Antibody Fv designs against a RelE/ParE family toxin

The target was a type II toxin-antitoxin system RelE/ParE family toxin from Mucilaginibacter.

Target sequence: MSFEFRTIPNFDRELKKLAKKYPSIKQDVSELAKSLIENPFQGESLSKNCFKVRMKITSKMAGKSGGSRVITCVKVLKERITLVSIYDKSDMENISDNFLDQVLADNGLIYTSL

Starting binder, with heavy and light chains each numbered sequentially: VH: QVQLVQSGAEVKKPGESVKVSCKASGYTDDNYMDHWVRQAPGQGLEWMGWILQRLELWQYNEKFKGRVTITADKSTSTAYMELSSLRSEDTAVYYCARKHDGLHYWGQGTTVTVSS VL: DIQMTQSPSSLSASVGDRVTITCKASQNIRGGVAWYQQKPGKAPKLLISSRNSSYSGVPSRFSGSGSGTDFTLTISSLQPEDFATYFCQQKKRYPKTFGQGTKVEIK

All structures and outcomes here came from comparing computer predictions, and none was measured.

Design 1. Light G32F and K91R were applied to the starting binder, the first baseline. G32 had no lasting target contact, while K91 lay against target S2 and formed a salt bridge with E79. Given both replacements, the binder was predicted to bind worse. It could not be placed reliably on the target, and neither replacement could be singled out.

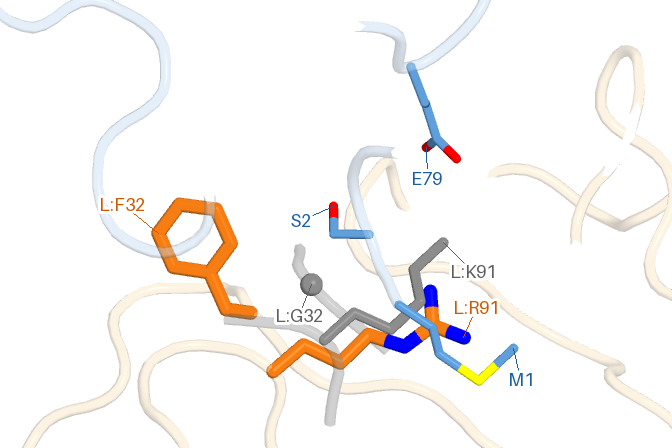
Light G32F and K91R near target M1, S2 and E79, with old side chains gray, new ones orange and target residues blue. The close-ups each come from a single predicted structure, whose polar contacts are dashed; the discussion ignores those that don't recur across predictions.

Design 2. Heavy N31P and R54T came with light Y55D. N31 touched target R6 and hydrogen-bonded to the T7 backbone, R54 paired with target D12, and Y55 had no regular partner. Together they were predicted to reduce affinity sharply, and the binding geometry became uncertain. Losing proline-incompatible hydrogen bonding or the arginine's charge could plausibly have contributed.

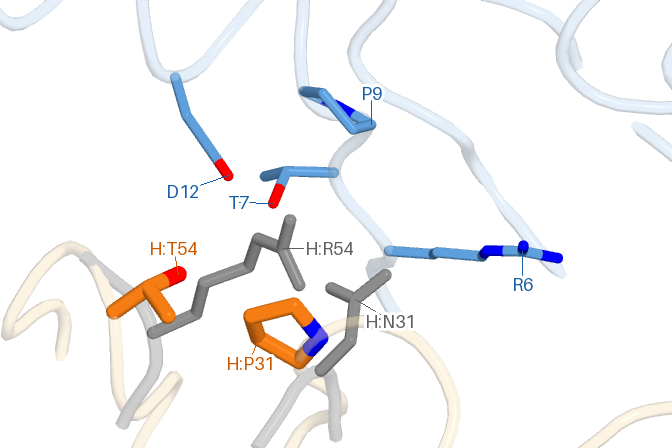
Heavy N31P and R54T with target R6, T7, P9 and D12.

Design 3. Light Y94Q replaced a CDR-L3 tyrosine resting on target I37. The modelled binder held on about as tightly as the baseline, which stayed unchanged. Glutamine still met I37 and added a hydrogen bond from its backbone to target E38, suggesting that the ring was dispensable at this stage.

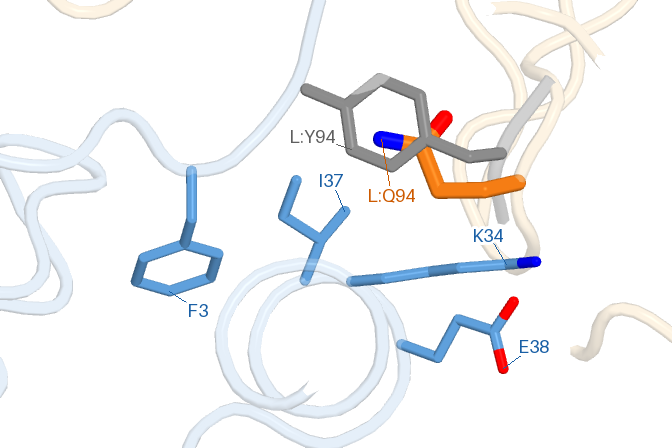
Light Y94Q with target F3, K34, I37 and E38.

Design 4. Heavy L55F changed a CDR-H2 leucine nestled against target T7, F11, D12 and L15. Next to the baseline, the variant was expected to bind worse. No dependable arrangement emerged; perhaps the larger, rigid ring could not fit where leucine had.

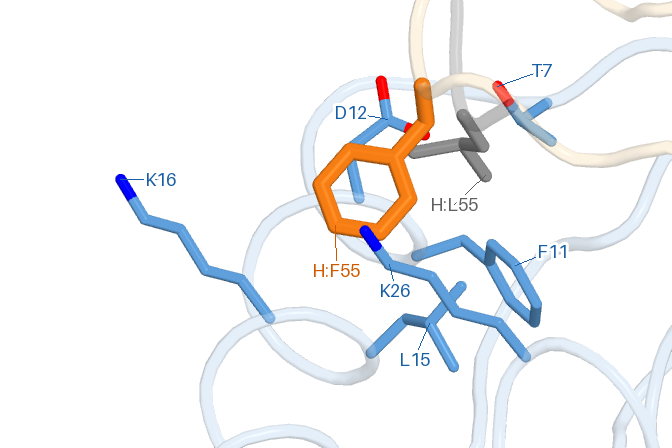
Heavy L55F with target T7, F11, D12 and L15.

Design 5. Heavy D101Y replaced a CDR-H3 aspartate that formed a salt bridge with target R80. Predicted affinity went down. The model could not settle the binder's position, so lost charge and added bulk both remained possible explanations.

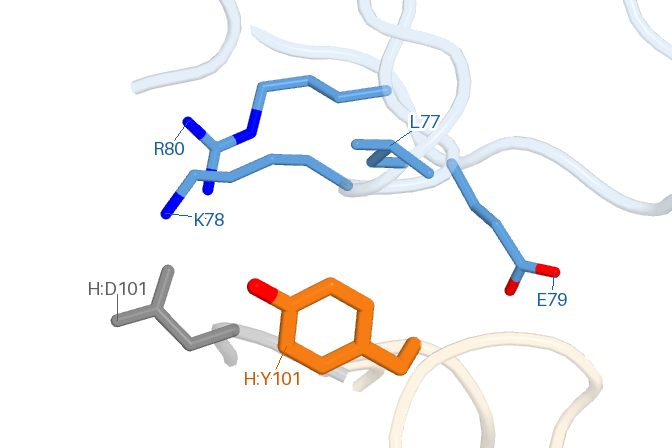
Heavy D101Y, overlaid on the earlier pose, with target L77, K78, E79 and R80.

Design 6. Heavy L52Y was paired with light K91R. L52 only grazed target F5 and T7, while K91 met target S2 and E79. With this pair, the binder was predicted to bind better, and it became the baseline. Y52 lay against F5 and T7, hydrogen-bonding to the T7 side chain and backbone, whereas R91 kept S2 but lacked the E79 salt bridge. A ring with a hydroxyl probably suited this mixed nonpolar and polar patch, although tyrosine was not tested alone.

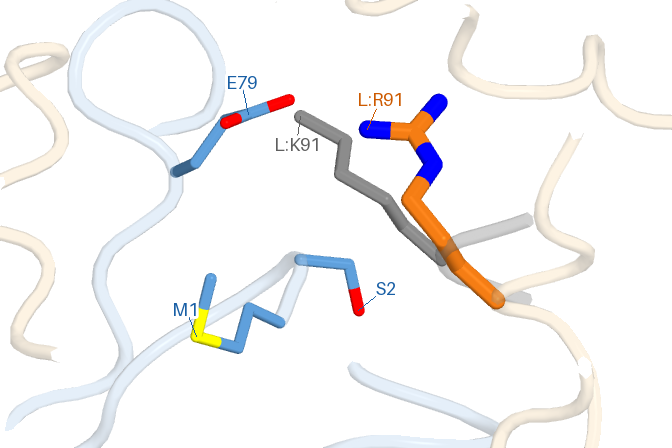
Light K91R with target M1, S2 and E79.

Design 7. Heavy K99R, H100D and D101G rewrote part of CDR-H3. K99 bonded to the target S2 backbone and paired with E79, H100 had no persistent contact, and D101 now only brushed target R6 and R80. The set was predicted to enhance affinity and was carried forward. In a shifted pose, R99 formed salt bridges with target E4 and E79, D100 did so with R6 and R80, and the G101 backbone hydrogen-bonded to E4. Better charge matching likely outweighed repulsion between D100 and nearby E4, but the credit belonged to the set.

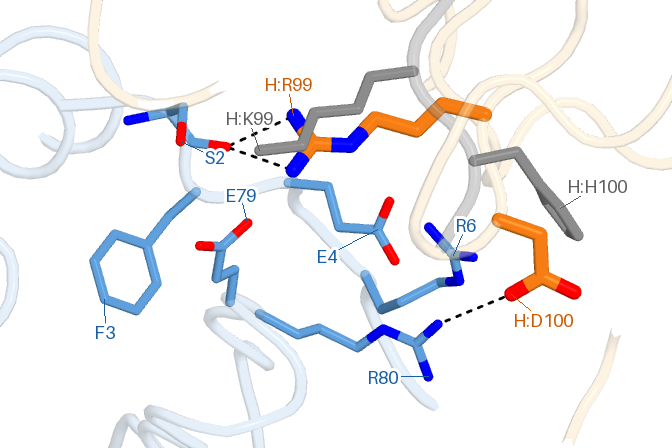
Heavy K99R and H100D with target S2, E4, R6, E79 and R80.

Design 8. Heavy N31E and L57Y came with light R51Y. N31 still met target R6 and T7, L57 rested on target F5, S30, A33 and K34, and R51 touched target L77 and K78, near the like-charged R80. The modelled binder held on far more loosely than the baseline. Its placement was unreliable, leaving crowding at heavy 57 as just one possibility.

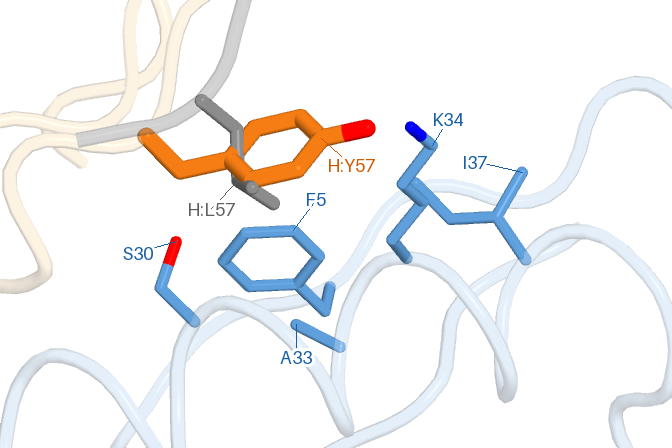
Heavy L57Y with target F5, S30, A33, K34 and I37.

Design 9. Heavy D100G and light Y94G removed an aspartate paired with target R6 and R80 and a tyrosine now lying on target S2. Next to the baseline, this variant was predicted to bind much worse. No trustworthy complex resulted. Glycine could supply neither the charge nor the packing, and may also have loosened both loops.

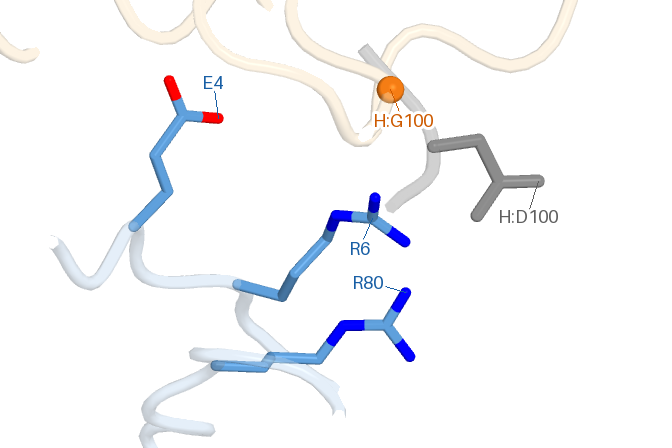
Heavy D100G with target E4, R6 and R80.

Design 10. Light G32F was tried alone, at a CDR-L1 glycine still without a lasting contact. Computed affinity fell steeply. Phenylalanine reached target M1, and contacts were gained elsewhere, so the contacts did not explain the loss. The loop may have needed glycine's small size or flexibility, which would also fit design 1.

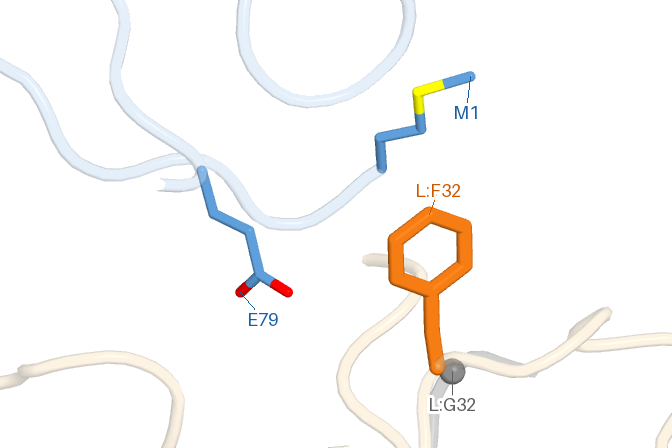
Light G32F, with the old binder overlaid on the new pose, near target M1 and E79.

Design 11. Heavy E56D shortened a CDR-H2 glutamate that skimmed target S30. The binder was expected to bind no differently, and the baseline kept E56. The D56 backbone hydrogen-bonded to S30, and heavy L55 reached target L83. With the charge preserved, side-chain length apparently mattered little.

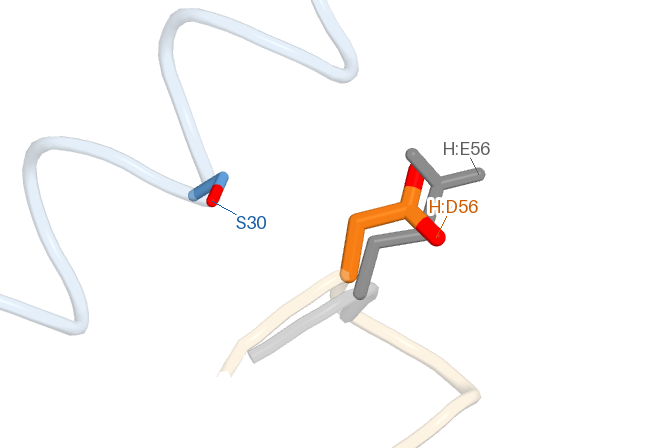
Heavy E56D beside target S30.

Design 12. Heavy D100Q and light Y94L replaced the aspartate bridging target R6 and R80 and the tyrosine on target S2. The pair was predicted to reduce affinity greatly. The pose shifted, Q100 found no stable partner, and L94 moved to target K34 and E38. As in design 9, the missing negative charge was a likely cause, but Y94 changed both times too.

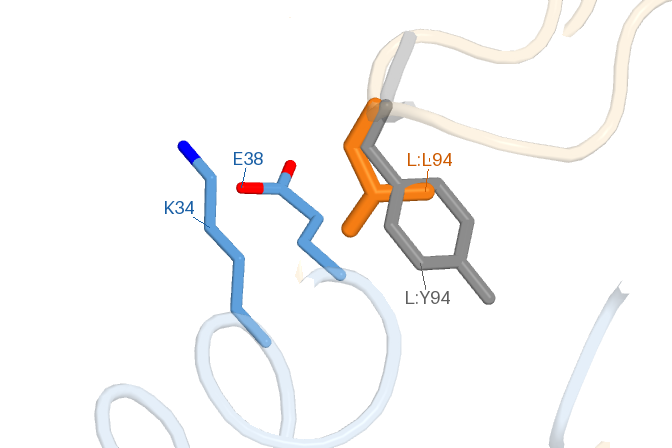
Light Y94L, with the old binder overlaid on the new pose, near target K34 and E38.

Design 13. Heavy G101P replaced the glycine whose backbone hydrogen-bonded to target E4. Afterwards, the modelled hold was far looser than the baseline's. Proline only brushed target E79, and the binder shifted, losing the bond from the heavy L55 backbone to target S30. Proline lacks a backbone NH and restricts loop shape, and either could explain the result.

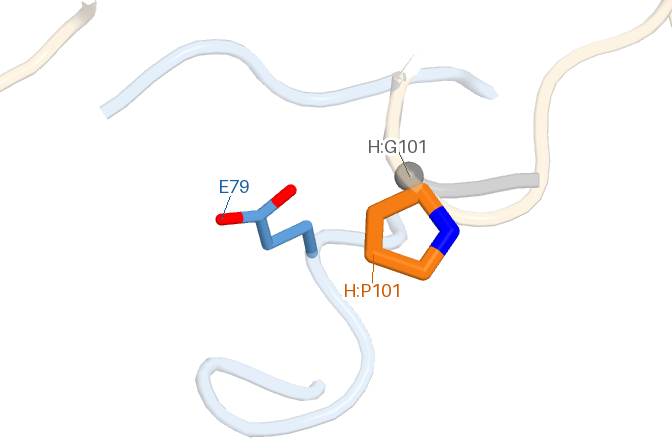
Heavy G101P, with the old binder overlaid on the new pose, near target E79.

Design 14. Heavy L57W enlarged the leucine lying on target F5, S30, A33 and K34. Against the baseline, the variant was predicted to bind far worse. Tryptophan left K34 and reached target V29 and L83, but the pose moved, parting heavy R54 from target T7 and breaking the heavy L55 bond to S30. The large ring probably displaced the loop, as tyrosine may have done in design 8.

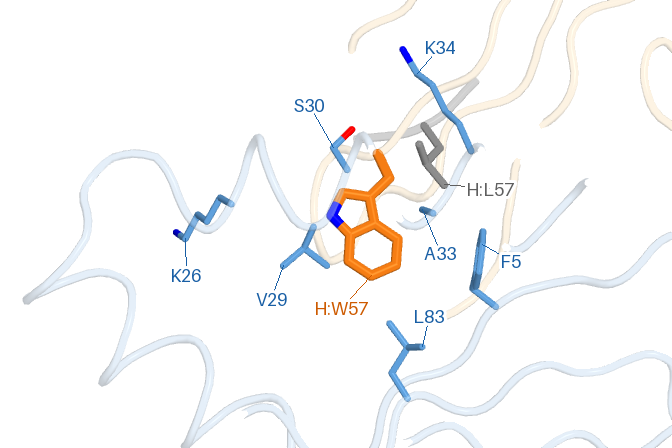
Heavy L57W with target F5, V29, S30, A33, K34 and L83.

Design 15. Heavy M33Q replaced a CDR-H1 methionine lying against target E4. Predicted affinity went up, and this became the baseline. Glutamine made only light contact with target F3 and E4, which did not account for the gain. A polar amide may simply have suited the charged surroundings better.

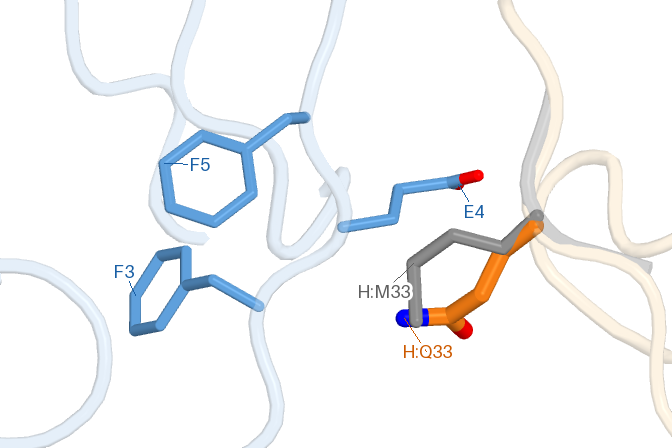
Heavy M33Q with target F3, E4 and F5.

Design 16. Light R51V changed a CDR-L2 arginine that by now had no consistent target contact. With valine, the binder was expected to bind equally well, and R51 was retained. Valine was also out of contact, presumably leaving the interface undisturbed.

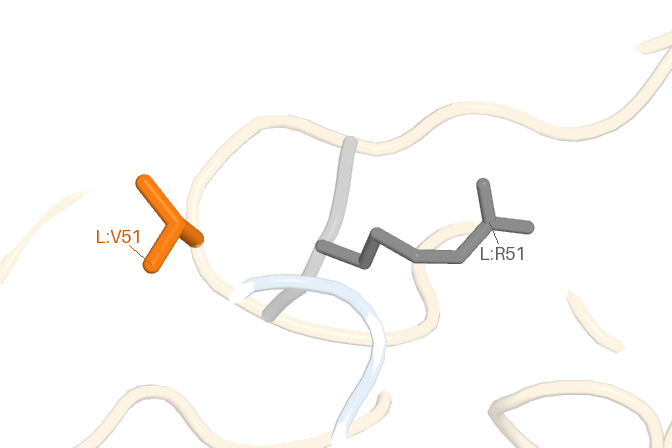
Light R51V, with the old binder overlaid on the new pose and no target residue close enough to draw.

Design 17. Light K96L replaced a CDR-L3 lysine hydrogen-bonded to target S2. It was predicted to enhance affinity and was kept. Leucine scarcely met S2, but heavy Q33 gained a hydrogen bond to the target F3 backbone, and light R91 and K92 formed backbone-to-backbone bonds with target S2 and M1, respectively. Removing the lysine may have let the target's N-terminus settle against the loop.

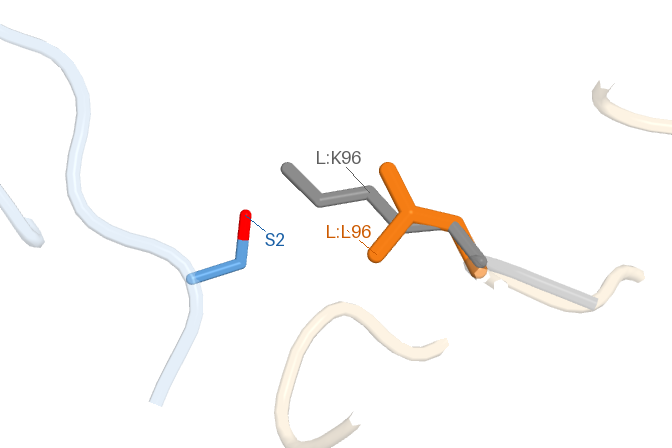
Light K96L beside target S2.

Design 17 was the best overall, predicted to bind far better than the start. It carried heavy M33Q, L52Y, K99R, H100D and D101G, with light K91R and K96L.

Final sequence: VH: QVQLVQSGAEVKKPGESVKVSCKASGYTDDNYQDHWVRQAPGQGLEWMGWIYQRLELWQYNEKFKGRVTITADKSTSTAYMELSSLRSEDTAVYYCARRDGGLHYWGQGTTVTVSS VL: DIQMTQSPSSLSASVGDRVTITCKASQNIRGGVAWYQQKPGKAPKLLISSRNSSYSGVPSRFSGSGSGTDFTLTISSLQPEDFATYFCQQRKRYPLTFGQGTKVEIK

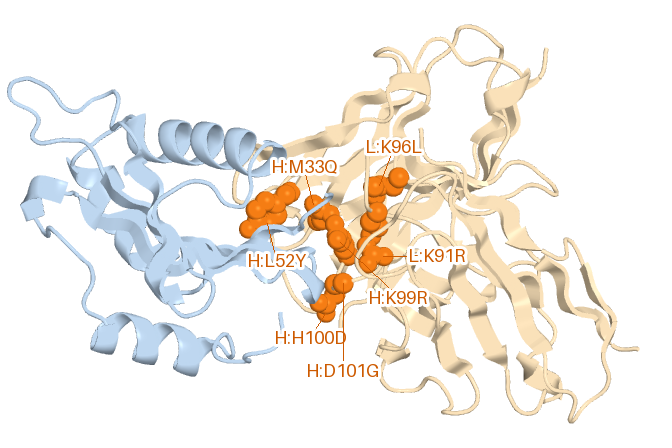
The final complex, with the target pale blue, the binder pale orange and side chains that differ from the start as orange spheres.

For this target, the predictions favored following the N-terminal stretch from M1 to T7 with hydrogen bonds and matched charges. In the final model, arginine at heavy 99 paired with target E4 and E79, aspartate at heavy 100 with R6 and R80, and glycine at heavy 101 offered E4 its backbone. Polar Q33 and N31 on the heavy chain bonded to the target backbone, while heavy Y52 covered F5 and bonded to T7, and heavy R54 paired with D12. Leucines at heavy 55 and 57 suited the nonpolar surface around target A33. Light R91, K92 and Y94 held the target's first residues, with leucine preferred over lysine at light 96.

The predictions argued against aromatic bulk at heavy 55, heavy 57 and light 32, against proline or tyrosine at heavy 101, and against giving up heavy D100 together with light Y94. Heavy 56 and light 51 tolerated the replacements tried singly. Extra contacts alone were a poor guide, since large rings gained some even as predicted binding weakened.